Designing an antibody Fv against an Actinomycetota Fe-S oxidoreductase

The starting design is an antibody Fv whose heavy chain (HC) and light chain (LC) sit around two strands and their connecting turn on an Fe-S oxidoreductase from an Actinomycetota bacterium. All structures and binding outcomes here are computed predictions, not measurements.

Target sequence: MDAVVLLNTINLTSGVGFLLAGAAGCTVRRRGRFWEATGYAWRHPRAAAFTVGSVVISRDRLSEGVWRHEESHIRQYAVLGPAFWPAYALACGWSWLRTGDWWSRNAFERRAGLSAGGYRERPVRRFARRSRPGEPAAGAVTA

Starting design: VH: QVQLQESGPGLVKPSQTLSLTCTVSAYSISLGYLWNWIRQHPGKGLEWIGYIFLNDITDYNPSLKSRVTISRDTSKNQFSLKLSSVTAADTAVYYCAREETGYGFDSWGQGTTLTVSS VL: DIQMTQSPSSLSASVGDRVTITCRASQNVYDYLAWYQQKPGKVPKPLIYSASSLESGVPSRFSGSGSGTDFTLTISSLQPEDVATYFCHQTYYSEQTFGAGTKLELK

Modelled complex:
Amino acid sequence: MDAVVLLNTINLTSGVGFLLAGAAGCTVRRRGRFWEATGYAWRHPRAAAFTVGSVVISRDRLSEGVWRHEESHIRQYAVLGPAFWPAYALACGWSWLRTGDWWSRNAFERRAGLSAGGYRERPVRRFARRSRPGEPAAGAVTA
Amino acid sequence: QVQLQESGPGLVKPSQTLSLTCTVSAYSISLGYLWNWIRQHPGKGLEWIGYIFLNDITDYNPSLKSRVTISRDTSKNQFSLKLSSVTAADTAVYYCAREETGYGFDSWGQGTTLTVSS
Amino acid sequence: DIQMTQSPSSLSASVGDRVTITCRASQNVYDYLAWYQQKPGKVPKPLIYSASSLESGVPSRFSGSGSGTDFTLTISSLQPEDVATYFCHQTYYSEQTFGAGTKLELK
């Protein structure tokens, strides 16, 4: 049994991913050791794709580069389980405090490869003042 | 050790619907494996038909998709293949097989021969 | 619609020979490739998974190599019981596809 697949089953994050894909009416097909759920039509999240456990949910079929970015989030879910969501939110907040961009310095997105996810890395600011929240570039994906 | 056994008619007439059942023992089909159907035409190679997974997630060979349905009955630990509108081209040995996702087929049934003849 | 091209389609070799069978994918399948052995009148038997990992109980004379699009199954010293047809199988995409097979015979 693949350890990532097992961990995401035991920690229940893949169960959430399959339930969400089913509720949203997605077509679910396997890709490698994981699952791609396409046809996501709900308004939120606004990204082109996002990952829940071992399930990558997207509006359209993903290119190989974007898919491999989301695979990194699958592994992050295996390490953290349901705690991934609050940890990701904290990392987004930290990125905002440092750069004014919610995503470009997020540790989870940096490990997944920012350019594959459609984000741009921004310089770290030295004086903490909130600028407008950064939005993902068109076609960007989130966890 | 998981064991798979195919059952069904040996002979069907053209235009009928083929129905095959795979009975699984020593493992529950409710665990996280993919349950596949594969066929082999006389003297030829292997052709994947489709799989069923948890929550009845299915996928099928595009060339057969319009005619095939795979389903499962977890209370009987069985999964089934229905292939509609059969022709002589559907004559083959049909196998069921277990797959751990991305690792290929680790356990195969014995196969059951289907002949489509008028 | 990923195509798996297997070569040769058949070959004959003597006991003790080194036998090499190749498989080419039309697209990158990384290491998601399996090999099966089908003896005459029998069901396919798994040999190799993940391109190079030997299934339990498979003799060490069998080995697999390759990644991406080009893969090789090698039998280091052919034995009489290795007479079979060998198939490759890509396991990356949801649509499963197989090579056409290589029929191996003794001279």

Numbering runs sequentially along each chain, not by an antibody scheme, and residues without an HC or LC label belong to the target. The strands and turn span Val28 to Trp35 and carry four arginines. The HC covers Phe18, Val28 and Trp35 and reaches Met1 and Asp2, while the LC lies along the turn and touches Glu64 on a nearby helix. Both chains meet at Arg30. Each variant is made from the best design so far, called the parent.

We begin with HC Tyr51Asn, in CDR-H2. The tyrosine rests against Arg30 and Trp35 and hydrogen-bonds to the Arg30 backbone. The predicted affinity shows a large decline from the parent. The model finds no reliable pose, probably because asparagine is too short and polar to fill the ring's space.

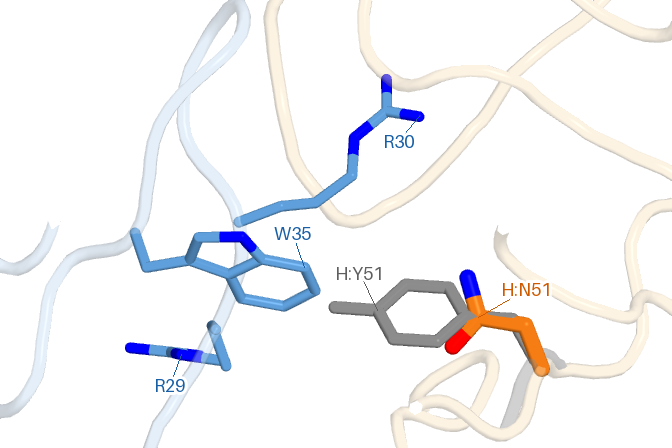
HC Tyr51Asn is overlaid on the parent's pose, with the old side chain gray, the new one orange, and target Arg29, Arg30 and Trp35 blue. Only one of the repeated predictions is pictured each time, with dashes for its possible hydrogen bonds; some don't hold up in repeat predictions, and the text doesn't count them.

Next comes HC Glu99Gln/LC Tyr93His. The CDR-H3 glutamate forms a salt bridge with Arg30, and the CDR-L3 tyrosine only grazes Arg30, Arg61 and Glu64. On a quick reading of the prediction, the pair seems to hurt binding badly. No clear placement emerges. Neutralizing the partner of Arg30 is the likelier cause, though neither edit is tested alone.

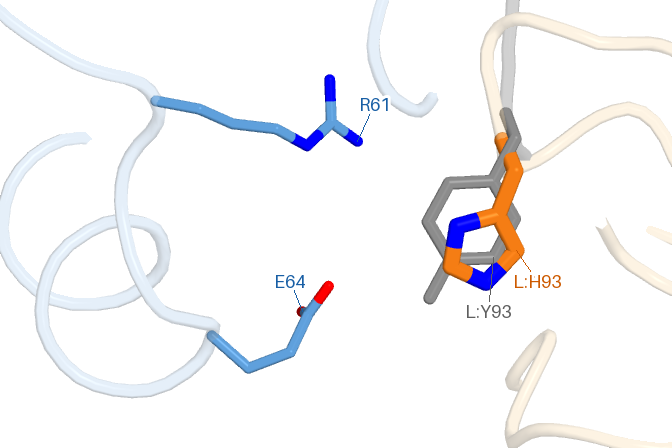
LC Tyr93His is overlaid on the parent's pose near target Arg61 and Glu64.

In HC Thr101Asp/LC Ser94Trp, the CDR-H3 threonine contacts Arg30 and Arg33, while the CDR-L3 serine touches Arg29 and Arg30 and pairs backbones with the latter. Relative to the parent, the modelled association is much weaker. The variant cannot be placed with confidence. Burying a carboxylate can be costly even beside arginines, but this pair cannot separate the two edits.

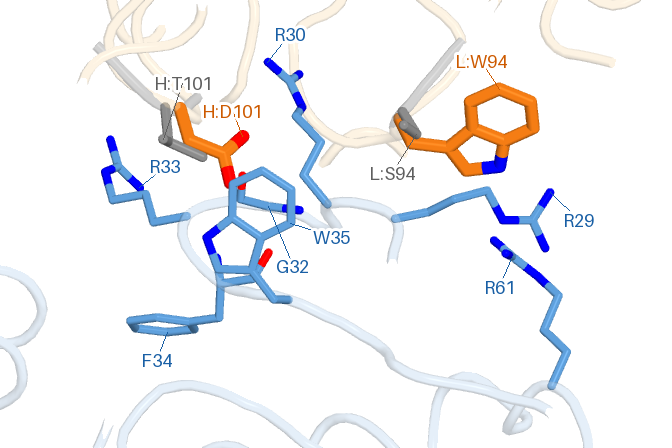
HC Thr101Asp/LC Ser94Trp is overlaid on the parent's pose among target residues including Arg29, Arg30, Arg33 and Trp35.

HC Thr101Ile replaces the same threonine, beside Arg30 and Arg33, with a nonpolar branched residue. Our model suggests that recognition is essentially unaffected, and the parent stays. Isoleucine keeps both contacts and adds Phe34 and Trp35, while HC Tyr103 stops packing against Asp2. Gain and loss may cancel.

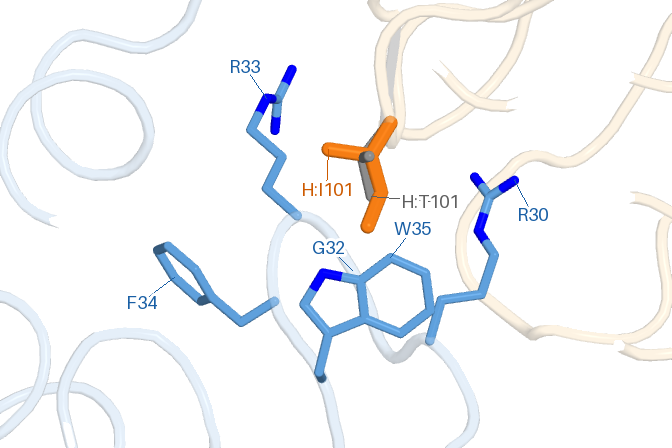
HC Thr101Ile is shown with target Arg30, Gly32, Arg33, Phe34 and Trp35.

HC Phe53Glu changes a CDR-H2 ring that lies against Phe18 and Trp35. With this edit, predicted affinity falls steeply. No dependable pose remains, presumably because a charged side chain is a poor companion for two aromatic rings.

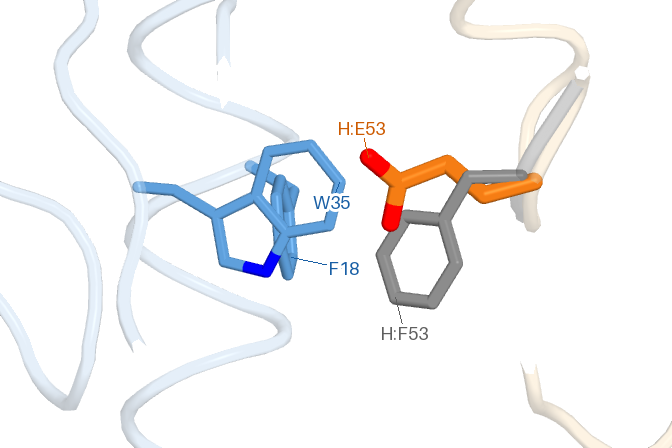
HC Phe53Glu is overlaid on the parent's pose beside target Phe18 and Trp35.

LC Tyr32Pro alters CDR-L1, where the tyrosine covers Gly32 and Arg33 and hydrogen-bonds to Arg33. The computed affinity registers a decline from the parent. Proline makes no lasting contact with the target. It probably lacks the reach to cover the turn, and may also constrain its own loop.

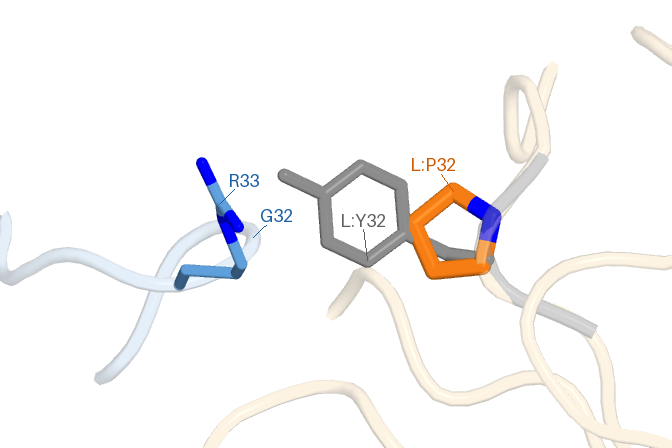
LC Tyr32Pro is shown with target Gly32 and Arg33.

HC Tyr51Phe/HC Ile57Tyr removes the hydroxyl from the ring beside Arg30 and Trp35 and enlarges a CDR-H2 residue touching Phe18 and Val28. At a glance, the pair seems to hurt predicted binding severely. The model settles on no convincing arrangement. Crowding at HC position 57, a lost hydrogen bond, or both could be responsible.

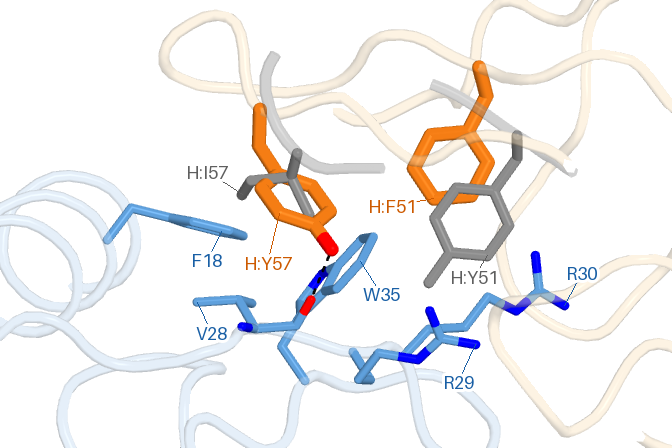
HC Tyr51Phe/HC Ile57Tyr is shown with target Phe18, Val28, Arg29, Arg30 and Trp35.

HC Gly32Glu/HC Leu34Thr changes CDR-H1, where the glycine has no stable contact and the leucine leans on Trp35. Compared with the parent, the modelled association is stronger, and this variant becomes the parent. The glutamate touches and hydrogen-bonds to Thr9, and the threonine retains Trp35. Elsewhere, HC Leu54 reaches Phe18, and HC Thr101 gains Trp35 and a hydrogen bond to the Arg33 backbone. A new polar anchor and a smaller residue at Trp35 may let the HC settle closer, but neither edit can take the credit alone.

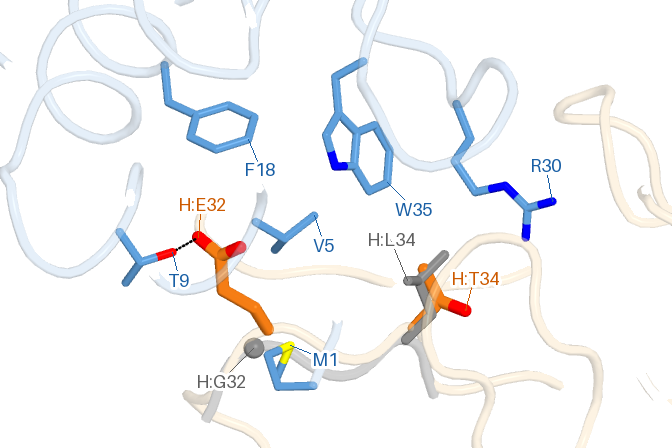
HC Gly32Glu/HC Leu34Thr is shown with target Met1, Val5, Thr9, Phe18, Arg30 and Trp35.

HC Tyr51Met puts a flexible side chain in place of the ring that contacts Arg30 and Trp35. The model suggests that this hinders recognition. Methionine keeps Trp35 but loses both the packing and the hydrogen bond at Arg30, and HC Leu54 leaves Phe18. Hydrophobicity alone seems insufficient here, with tyrosine better shaped to span both partners.

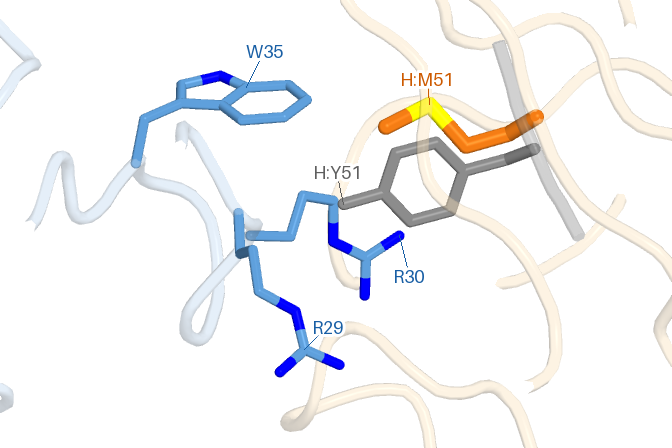
HC Tyr51Met is shown with target Arg29, Arg30 and Trp35.

In HC Thr58Ile/HC Glu100Leu, the CDR-H2 threonine merely brushes Val28, while the CDR-H3 glutamate lies against Met1 and hydrogen-bonds to the Asp2 backbone. Through these edits, expected affinity drops sharply. There is no trustworthy pose to inspect. A leucine side chain cannot make that hydrogen bond, a plausible cause, although the other edit may contribute.

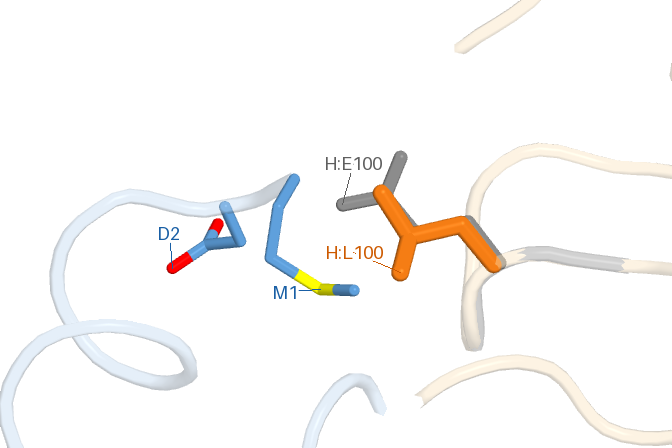
HC Glu100Leu is overlaid on the parent's pose near target Met1 and Asp2.

HC Asp59Gly/HC Gly102Leu removes one side chain and adds another. In this parent the CDR-H2 aspartate forms a salt bridge with Arg29, and the CDR-H3 glycine skims Arg30 and Gly32. The affinity prediction is a large decline from the parent. No firm pose is found. The missing charge pair could explain this, as could a leucine forced against the turn.

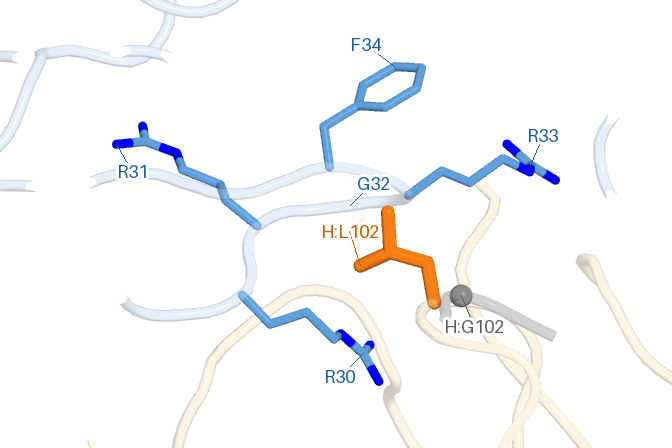
HC Gly102Leu is overlaid on the parent's pose beside target Arg30 through Phe34.

LC Tyr30Arg replaces a CDR-L1 tyrosine that hydrogen-bonds to Glu64. In brief, the edit seems to help predicted binding, and it is carried into the new parent. The arginine forms salt bridges with Glu64 and Glu71 and lies against Arg68, while HC Glu32 gains contact with Met1. Pairing with two acids on the helix apparently outweighs the like charge of Arg68.

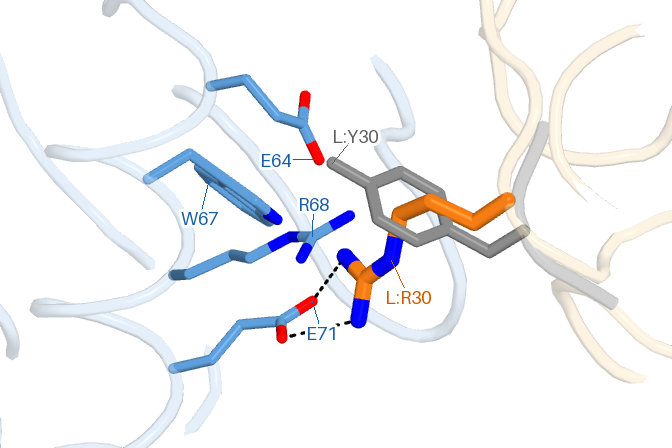
LC Tyr30Arg is shown with target Glu64, Trp67, Arg68 and Glu71.

HC Phe53His exchanges the ring against Phe18 and Trp35 for a smaller, more polar one. Relative to the parent, the computed association is far weaker. Histidine keeps only Trp35, and the pose shifts. HC Thr101 and LC Ser94 each lose a hydrogen bond to the target backbone, and HC Tyr103 no longer packs against Asp2. Together with the glutamate result, this suggests that a nonpolar ring here helps seat the whole Fv.

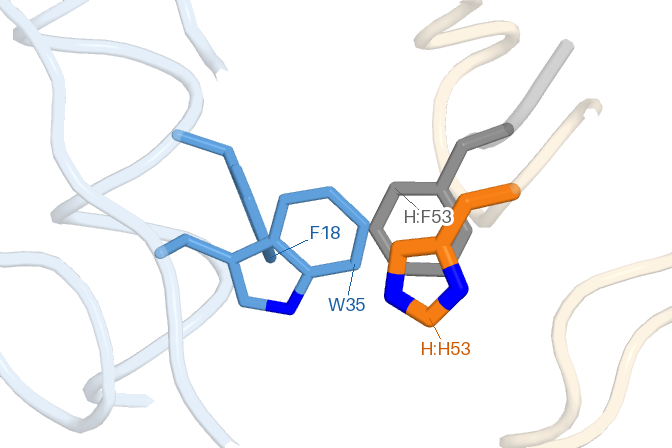
HC Phe53His is shown with target Phe18 and Trp35.

LC Ser94Trp now appears alone. The serine touches Arg29 and Arg30 and hydrogen-bonds to the Arg30 backbone. Our model suggests little effect on recognition, so the parent is kept. Tryptophan retains the packing without the hydrogen bonds. HC Tyr51 also loses its bond to Arg30, HC Glu32 leaves Met1, and HC Lys65 comes near the like-charged Arg29. The contacts do not explain why this costs so little. The result points toward HC Thr101Asp as the trouble in the earlier pair, although the parent has since changed.

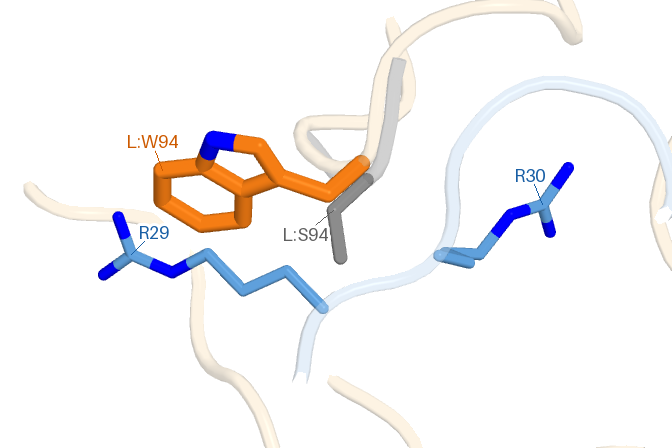
LC Ser94Trp is shown with target Arg29 and Arg30.

HC Asp59Tyr/LC Ser94Leu replaces the aspartate paired with Arg29 and the serine lying along Arg29 and Arg30. With the binder so modified, predicted affinity falls a long way. The model offers no secure placement. Since LC position 94 accepts tryptophan, suspicion rests on replacing the aspartate, though leucine is untested alone.

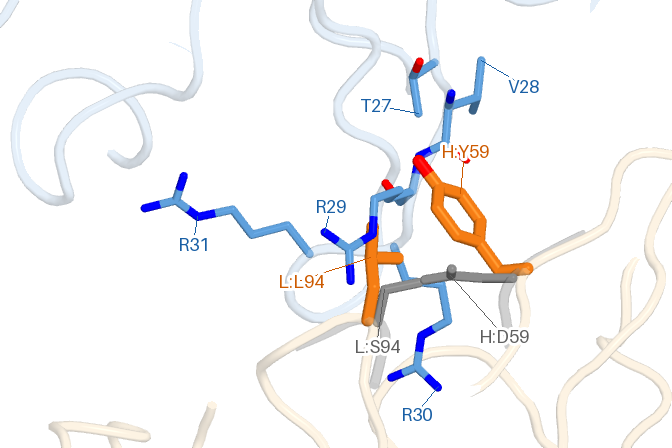
HC Asp59Tyr/LC Ser94Leu is overlaid on the parent's pose beside target Thr27 through Arg31.

The best design overall carries HC Gly32Glu/HC Leu34Thr/LC Tyr30Arg. It is predicted to bind far better than the start, with moderate confidence in the modelled interface.

Final design: VH: QVQLQESGPGLVKPSQTLSLTCTVSAYSISLEYTWNWIRQHPGKGLEWIGYIFLNDITDYNPSLKSRVTISRDTSKNQFSLKLSSVTAADTAVYYCAREETGYGFDSWGQGTTLTVSS VL: DIQMTQSPSSLSASVGDRVTITCRASQNVRDYLAWYQQKPGKVPKPLIYSASSLESGVPSRFSGSGSGTDFTLTISSLQPEDVATYFCHQTYYSEQTFGAGTKLELK

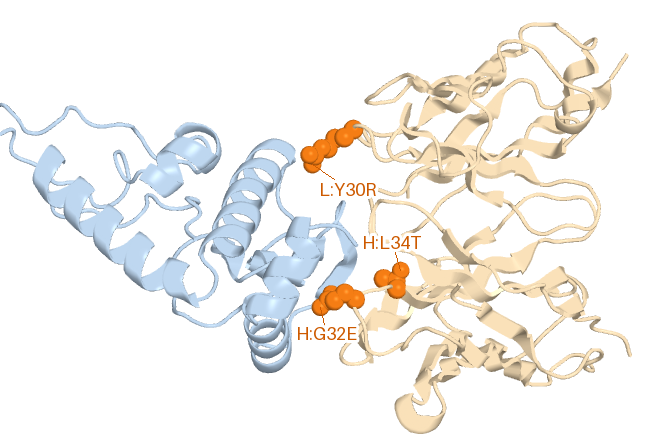
The final complex shows the target pale blue and the binder pale orange, with the side chains of HC Gly32Glu/HC Leu34Thr/LC Tyr30Arg as orange spheres.

The predictions favor a binder that preserves its core and adds polar contacts at the edges. In the core, they favor aromatic rings: HC Phe53 against Phe18 and Trp35, HC Tyr51 across Arg30 and Trp35, and LC Tyr32 over the turn. They also favor acids at HC positions 59, 99 and 100, facing Arg29, Arg30 and the amino terminus, though that evidence comes only from paired edits. At the edges, they favor LC Arg30 for Glu64 and Glu71, and HC Glu32 at Thr9 together with the small HC Thr34 at Trp35.

Extra bulk from HC Ile101 or LC Trp94 is tolerated without predicted gain. The changes to avoid are polar residues at HC position 53, nonaromatic replacements for the two core tyrosines and, less certainly, removal of the interface acids, an acid at HC position 101, or larger side chains at HC positions 57 and 102.